# An antibody Fv against Leptospira HigA: review of the interface

A tyrosine on a helix of HigA, the addiction module antidote protein from Leptospira, marks the centre of this site. The starting antibody surrounds it with loops from both chains. No measurements stand behind the structures or binding outcomes described here; all are predictions.

Target sequence: MSKKYNPHPGNILRDYLDEIGVSQYKLAAETGIPRSNLSNLILGKRSVTPEIAMRLGKFFGQTPKFWLNLQATHDLFEVQNVHGREIDKIRKYSEAV

Starting design: VH: QVQLQESGPGLVKPSETLSLTCTVSGFSIKKAQWHWVRQAPGKGLEWLGVIEVKEEAYYNTPFTSRLTISVDTSKNQFSLKLSSVTAADTAVYYCARDEDTTIQHWGQGTLVTVSS VL: EIVLTQSPDFQSVTPKEKVTITCRASQSVGSDLHWYQQKPDQSPKLLIKHATELLSGIPSRFSGSGSGTDFTLTINSLEAEDAATYYCQQSNTILYTFGQGTKLEIK

Predicted starting complex, target first:
């Protein structure tokens, strides 16, 4: 079964931290996000919550929606992969019946 | 295998600076976070602070004005300085490595007595 | 500052009995709560990390439970070598804190 590319927001965060040279230790200390939450986010084991999005957005100078949109895009793609065939059977509402 | 050893004077006079060094063997000091923890005789554990190489140290709130934690990467060591000590600073001092957000790989501890 | 309050402070226990020690956090720490054992004149030893994860080499009679603010360390059949002081510790913030400790003695 081929795996479609669907990067977790944590992958994006890890790549960004590597690029700018900021450790997870520093990020946790400056944002107040628990180190365990950052580790799990980067490993793809935890979602970006609104609070995490706000804290990351403040630190990096981004809107919180940047991180929330990455999470939403990832989540919608996962649902399509797992339940897409079932969801594709849902009929659009029609008043003309 | 990772080994940590505290060293420094066992007796310090009041108002002076307590200075300890932790020598790390079997592991690069650049690759982890490093803690100091102390325990007054008959009392519980008290977390003092943490450092990562090239980052700021973070200190327990009561110690922010008196405590400095630093790293010497050339010697694979990290150090503690506690200024203006009193008898209340008499304790066993431990250095340790952070692993998976827990304090693991503890040194044996060294007793520092603050007395005239 | 996150304050960890252990209960009880001291307990005298008969061998083979079940022992429970509680740790209450002043605010939620999720699962970032860890348990240490310290025997007289020894360094502390990590027993359980992240509330429930038993470290390698720790006897299976030790277990941990809880999340958020209320946590429990359980020793299901106490042995003489378990006489020690036990501490909880949180890592939910960069400023770690320890509980005040619980001393277990054998009757």
């Amino acid at each position: 079964m081929s795996k479609k590319y669907n990067p977790h927001p944590g992958n994006i965060l890890r790549d960004y931290l590597d690029e700018i040279g900021v450790s997870q230790y520093k990020l946790a200390a400056e944002t107040g996000i628990p180190r365990s939450n950052l580790s799990n986010l980067i490993l793809g084991k935890r979602s970006v919550t609104p609070e995490i999005a706000m804290r990351l957005g403040k630190f990096f100078g981004q809107t919180p929606k940047f991180w929330l949109n990455l999470q939403a895009t990832h989540d919608l793609f996962e649902v399509q992969n797992v339940h897409g065939r079932e969801i594709d059977k849902i009929r659009k509402y029609s008043e003309a019946v | 295998q990772v080994q940590l050893q505290e060293s420094g004077p066992g007796l310090v006079k009041p108002s002076e600076t307590l200075s300890l060094t932790c020598t790390v063997s079997g592991f690069s000091i650049k690759k982890a976070q490093w803690h100091w923890v102390r325990q007054a005789p008959g009392k519980g554990l008290e977390w003092l602070g943490v450092i990562e190489v090239k980052e700021e140290a973070y200190y327990n709130t009561p110690f922010t004005s008196r405590l400095t934690i630093s790293v010497d990467t050339s010697k694979n060591q990290f150090s503690l300085k506690l200024s203006s000590v009193t008898a209340a600073d008499t304790a066993v001092y431990y250095c340790a490595r952070d692993e998976d957000t827990t304090i693991q790989h503890w040194g044996q501890g060294t007793l520092v007595t603050v007395s005239s | 500052e996150i304050v960890l309050t252990q209960s009880p402070d001291f307990q005298s226990v008969t061998p083979k009995e079940k022992v429970t020690i509680t740790c209450r956090a002043s605010q939620s720490v999720g699962s970032d709560l860890h348990w240490y054992q310290q025997k007289p004149d020894q360094s502390p030893k990590l027993l359980i990390k992240h509330a429930t994860e038993l470290l390698s080499g720790i006897p299976s009679r030790f277990s941990g439970s809880g999340s958020g603010t209320d946590f429990t360390l359980t020793i299901n059949s106490l042995e003489a070598e378990d006489a020690a002081t036990y501490y909880c510790q949180q890592s939910n913030t960069i400023l770690y804190t320890f509980g005040q400790g619980t001393k277990l003695e054998i009757k």

Binder residues carry H: for the heavy chain or L: for the light chain and are numbered sequentially along each chain. Target residues have no prefix.

At the start, the tyrosine, Y25, lies against H:Q33, H:V50, H:E52, H:E55, H:Y58 and L:I94. Nearby, R35 forms a salt bridge with H:D98, and S36 a hydrogen bond with L:D32. Each mutant is made from and compared with the parent sequence, the best design so far, and its edits are kept only if it ranks higher.

## 1. H:E56L and L:D32L

Following H:E56L and L:D32L, the complex shows impaired predicted binding. In the parent sequence, H:E56 in CDR-H2 has a backbone hydrogen bond with Y25 but sits near the like-charged E30, while L:D32 in CDR-L1 bonds to S36. The mutant cannot be placed reliably on the target. Losing the S36 bond may outweigh any relief of repulsion, though the edits are not separated.

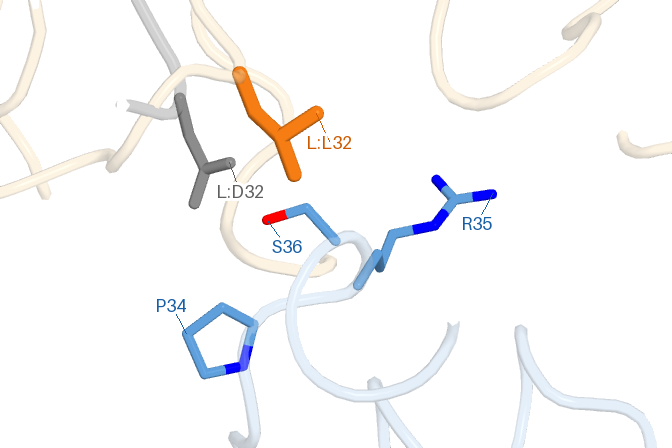
L:D32L beside target P34, R35 and S36, with the old side chain gray, the new one orange and the target's residues blue. Dashes in these pictures mark polar contacts in a single prediction; some don't hold up in repeat predictions, and the text doesn't count them.

## 2. H:E52W and L:D32N

H:E52W with L:D32N seems to diminish predicted affinity. H:E52 in CDR-H2 hydrogen-bonds to S23 and rests against Y25. Tryptophan may be too bulky there, and asparagine may be a weaker partner for S36, but there is no dependable model of the new contacts.

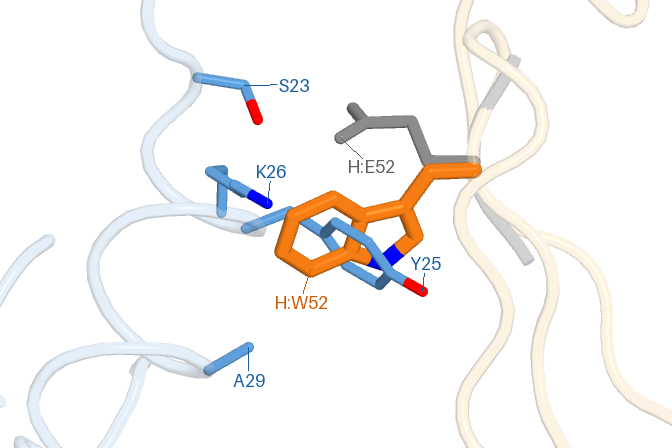
H:E52W laid onto the parent's pose, near target S23, Y25, K26 and A29.

## 3. H:T101H

The H:T101H mutant's computed affinity, compared with that of the parent sequence, is lower. H:T101 in CDR-H3 sits against R35, and with histidine the binding mode becomes uncertain. The larger ring plausibly crowds the arginine.

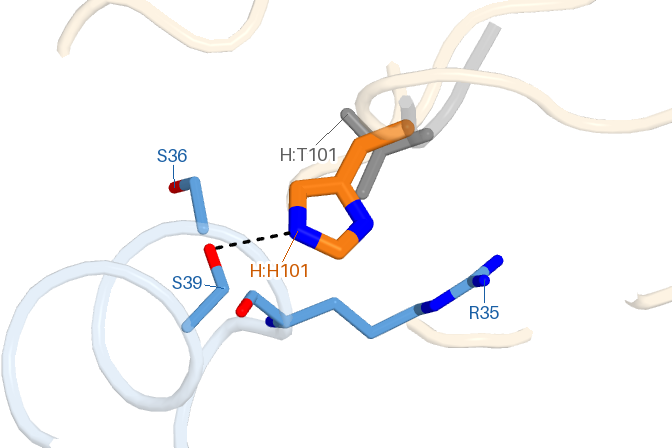
H:T101H with target R35, S36 and S39.

## 4. H:D98Y and L:D32S

After H:D98Y and L:D32S, modelled binding is impaired. Tyrosine removes the CDR-H3 charge that pairs with R35, and serine shortens the side chain that reaches S36. No clear arrangement emerges. The lost salt bridge is a likely contributor, although either edit could be responsible.

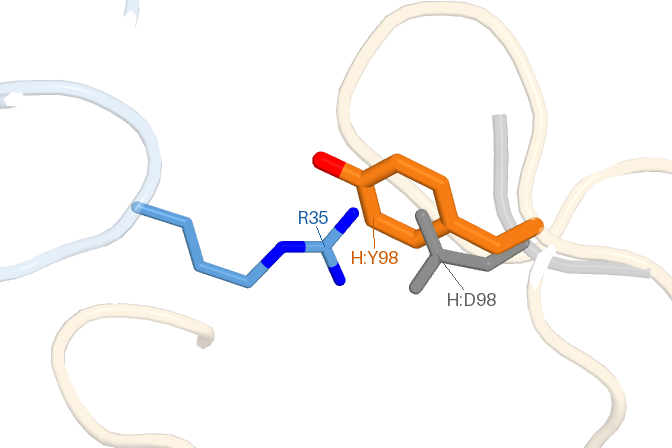
H:D98Y overlaid on the parent's pose, beside target R35.

## 5. L:Y96L

L:Y96L seems to enhance predicted affinity. The CDR-L3 tyrosine hydrogen-bonds to R35, whereas leucine keeps no persistent contact with the target. Nearby L:I94 gains contact with A28 and R35, and H:E56 loses its backbone bond with Y25. The smaller, still hydrophobic side chain may let the loop settle closer to the target, repaying the lost bonds. The edit is carried forward.

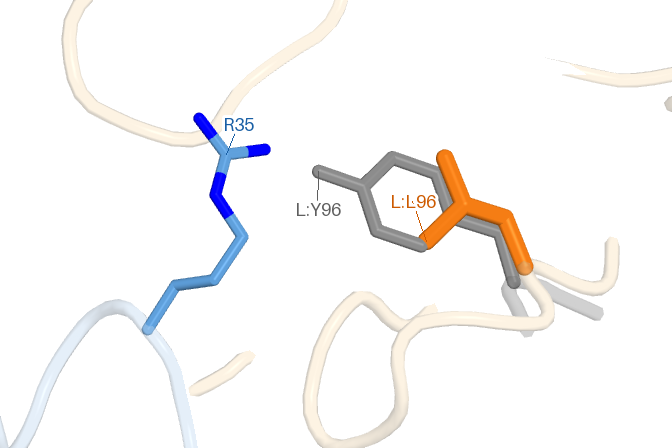
L:Y96L with target R35.

## 6. H:Y58V and L:N92D

With H:Y58V and L:N92D, expected affinity is far lower than that of the parent sequence. H:Y58 in CDR-H2 covers Y25 and A29, while L:N92 in CDR-L3 only grazes P34. The mutant's placement is unreliable. Valine probably cannot replace the ring's broad surface, and aspartate puts a charge beside a nonpolar proline.

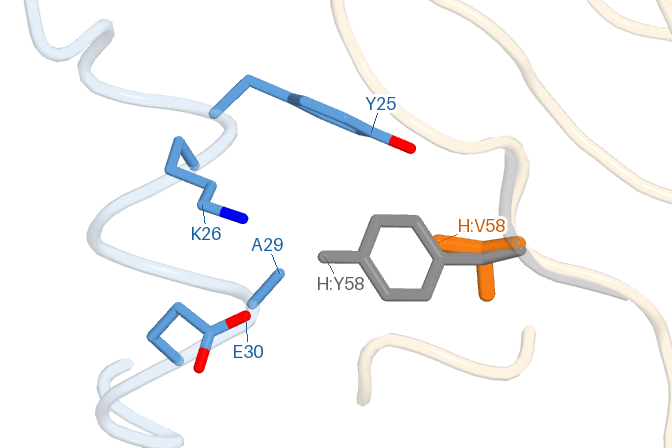
H:Y58V laid onto the parent's pose, near target Y25, K26, A29 and E30.

## 7. H:Q33N and H:E52S

Following H:Q33N and H:E52S, the complex shows improved predicted binding. In CDR-H1, H:N33 stays against Y25 but gives up glutamine's hydrogen bond to R35. H:S52 only brushes S23 and Y25, both of which the glutamate engages.

The rest of CDR-H2 adjusts: H:K54 now meets G21 and S23, H:E56 bonds to S23, and H:E55 leaves K26. Shorter side chains may make room for this fit, though neither edit can take the credit alone. Both join the parent sequence.

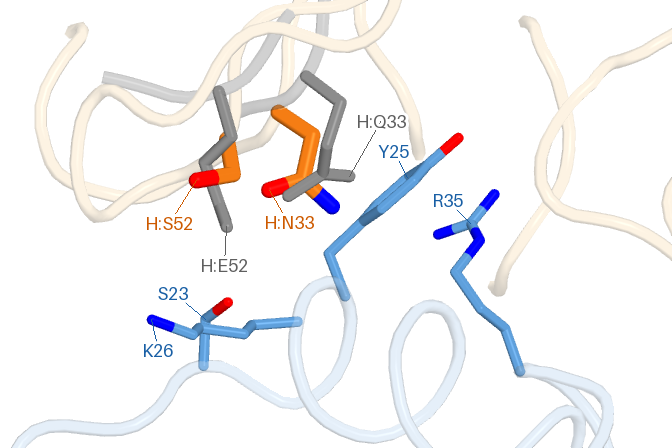
H:Q33N and H:E52S with target S23, Y25, K26 and R35.

## 8. H:H35V and L:D32V

H:H35V with L:D32V seems to diminish computed affinity sharply. H:H35 in CDR-H1 lies at the fringe of Y25, and L:D32 bonds to S36. Valine's side chain can replace the hydrogen bonding of neither residue, which may be why no convincing complex is found.

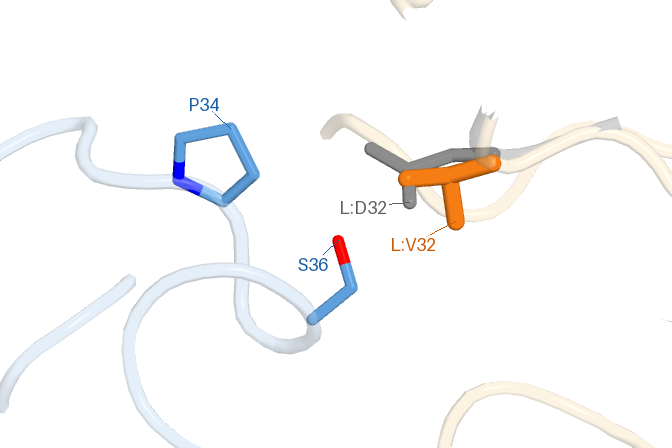
L:D32V overlaid on the parent's pose, beside target P34 and S36.

## 9. H:S52R

The H:S52R mutant's predicted affinity is far lower than that of the parent sequence. Arginine presses against S23, and H:E55 gains hydrogen bonds to S23 and contact with K26. However, H:K54 leaves G21 and S23, and H:E56 loses its S23 bond. A long, positive side chain appears to disrupt the loop's fit, and the new contacts do not compensate.

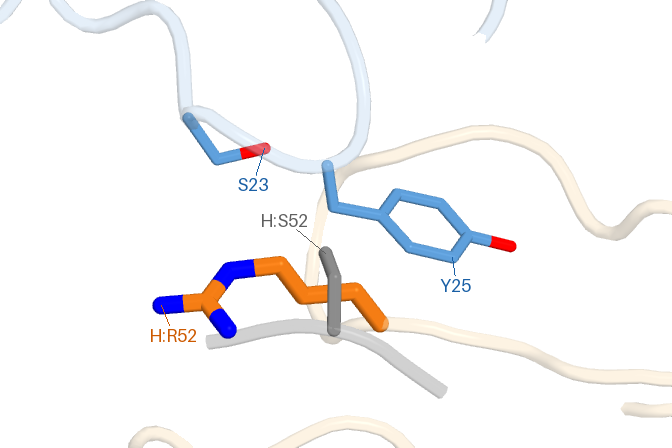
H:S52R with target S23 and Y25.

## 10. H:Y58R and L:D32T

After H:Y58R and L:D32T, modelled binding is severely impaired. A flexible, charged chain replaces the ring over Y25 and A29, and threonine replaces the carboxylate facing S36. Either could be costly, and the model is too uncertain to show the new contacts.

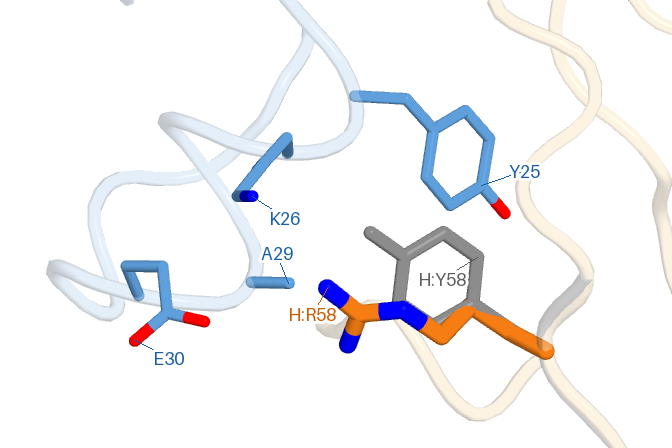
H:Y58R laid onto the parent's pose, near target Y25, K26, A29 and E30.

## 11. H:S52D and L:N92F

H:S52D with L:N92F seems to enhance predicted affinity. Both turn glancing contacts into substantial ones: H:D52 hydrogen-bonds to S23 and lies against Y25, while L:F92 rests on P34. Elsewhere, H:E56 trades its S23 bond for a salt bridge with K26, H:T101 reaches S36, and H:Y58 loses A29.

Aspartate offers glutamate's chemistry in less space, and aromatic rings often pair well with proline, so either edit may contribute. Both are carried forward.

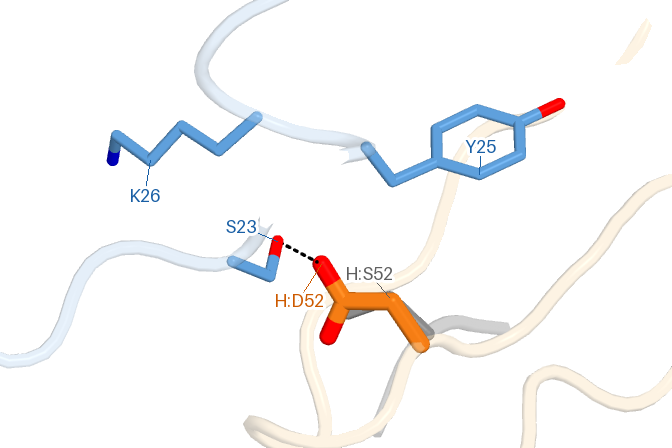
H:S52D with target S23, Y25 and K26.

## 12. H:Y58E

The H:Y58E mutant's expected affinity is far lower than that of the parent sequence. The ring that lies against Y25 is gone, and no reliable binding mode remains. This edit stands alone and agrees with the valine and arginine mutants, suggesting that Y25 needs a broad aromatic neighbour here.

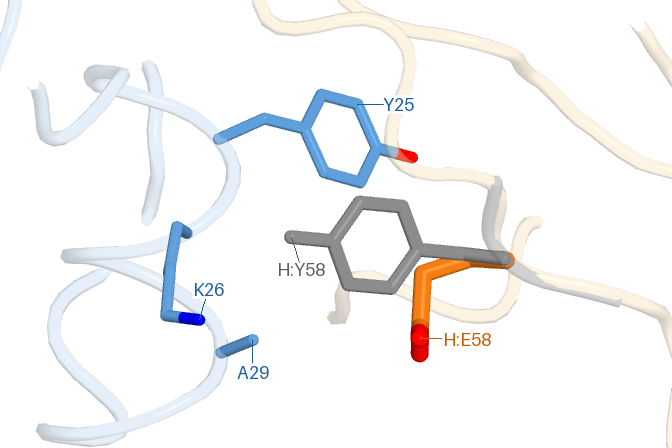
H:Y58E overlaid on the parent's pose, near target Y25, K26 and A29.

## 13. H:N33D

Following H:N33D, predicted binding is essentially unchanged. By now H:N33 only skims Y25 and R35, and aspartate does the same. The added charge forms no salt bridge with R35, perhaps for lack of reach. The parent sequence keeps asparagine.

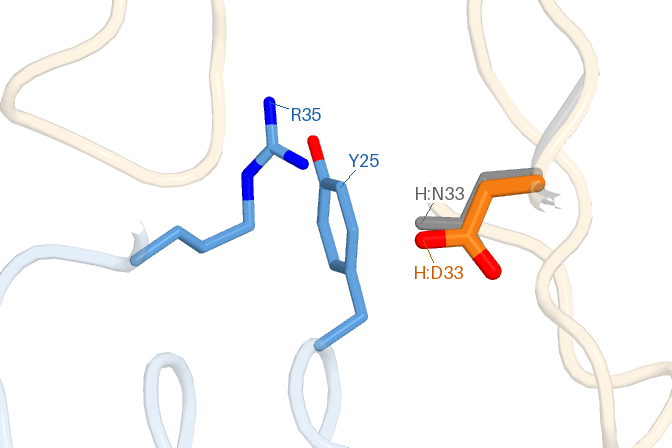
H:N33D with target Y25 and R35.

## 14. L:D32Q and L:L96Y

L:D32Q with L:L96Y seems to diminish computed affinity greatly. Glutamine removes the charge from the partner of S36, and tyrosine replaces a leucine that lightly touches Y25. The resulting complex is poorly defined. Mutant 5 already favors leucine over tyrosine here, but the share due to L:D32Q is unknown.

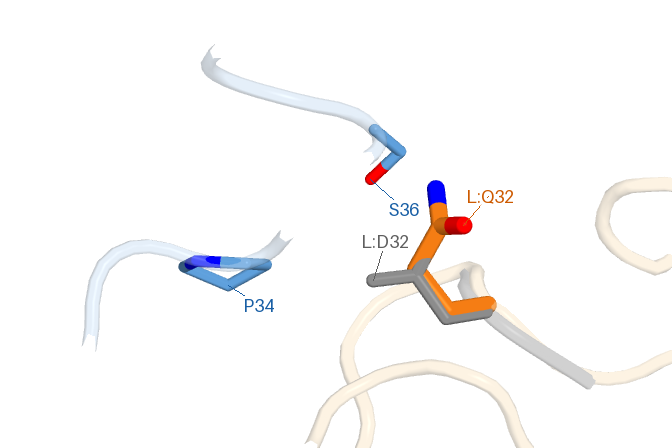
L:D32Q laid onto the parent's pose, beside target P34 and S36.

## 15. H:V50L and H:E56W

With H:V50L and H:E56W, modelled affinity is lower than that of the parent sequence. In CDR-H2, leucine keeps valine's contact with Y25, and tryptophan stays against K26 without the salt bridge. H:D52 slips off Y25 and H:T101 loses a backbone hydrogen bond with R35, although L:I94 gains contact with that arginine. Added bulk appears a poor exchange for the charge pair.

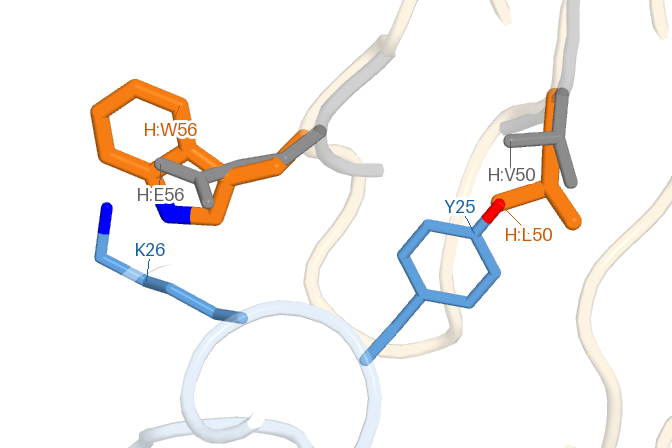
H:E56W and H:V50L with target Y25 and K26.

## 16. H:H35L

After H:H35L, the complex shows greatly impaired predicted binding. Histidine makes only marginal contact with Y25, leucine makes no lasting contact, and H:T101 loses its backbone bond with R35. Direct contacts hardly explain so large a drop. The histidine may help hold CDR-H3 in shape.

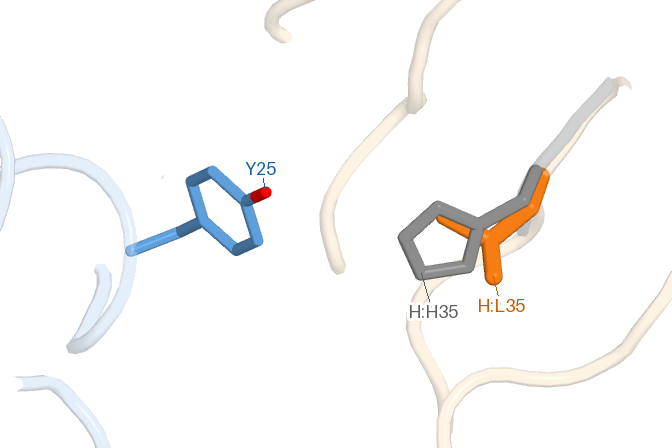
H:H35L with target Y25.

## 17. H:D52N and L:L96D

H:D52N with L:L96D seems to diminish predicted affinity steeply. Asparagine preserves the contacts with S23 and Y25, while L:D96 loses leucine's light touch on Y25. H:K54 leaves G21, H:E56 swaps its K26 salt bridge for an S23 bond, and L:I94 loses its backbone bond with Y25. New contacts of H:N33 with Y25 and L:I94 with R35 do not compensate. A partly buried charge at L:96 is a plausible cause, but H:D52N cannot be excluded.

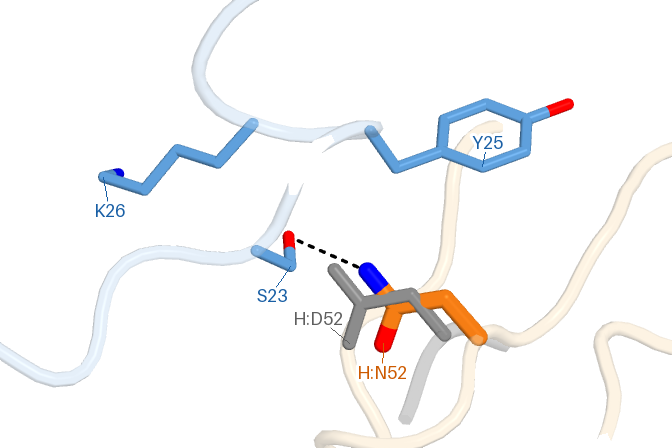
H:D52N with target S23, Y25 and K26.

## The final design

Mutant 11 ranks highest in the series, with far better predicted binding than the start and a confidently modelled interface. Its net edits are H:Q33N, H:E52D, L:N92F and L:Y96L.

Final design: VH: QVQLQESGPGLVKPSETLSLTCTVSGFSIKKANWHWVRQAPGKGLEWLGVIDVKEEAYYNTPFTSRLTISVDTSKNQFSLKLSSVTAADTAVYYCARDEDTTIQHWGQGTLVTVSS VL: EIVLTQSPDFQSVTPKEKVTITCRASQSVGSDLHWYQQKPDQSPKLLIKHATELLSGIPSRFSGSGSGTDFTLTINSLEAEDAATYYCQQSFTILLTFGQGTKLEIK

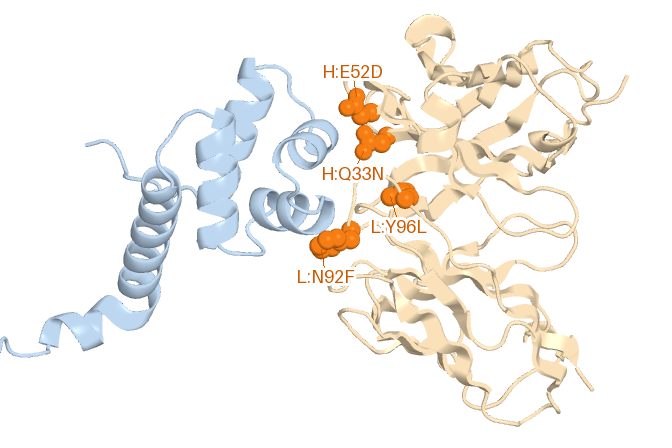
The whole final complex, with the target pale blue, the binder pale orange and the side chains that differ from the start as orange spheres.

## What HigA wants from a binder

The predictions favor enclosing Y25 with an aromatic ring at H:58 and aliphatic side chains at H:50 and L:94, with histidine kept at H:35 and leucine at L:96. They favor compact threonine at H:101, against R35 and S36.

Around this core, the preferred design matches polar target residues with acids: H:D98 with R35, H:E56 with K26, H:D52 with S23 and L:D32 with S36. H:K54 covers G21 and S23, and L:F92 covers P34. These assignments are less certain because they rest on modelled contacts and paired edits. Every replacement of L:D32, for example, ranks lower, but always alongside another edit.

The predictions argue against bulky or positive residues at H:52, histidine at H:101, tyrosine and possibly a charge at L:96, and loss of the ring at H:58. They also favor caution at H:35 and L:96, where residues with little direct contact still shape predicted binding.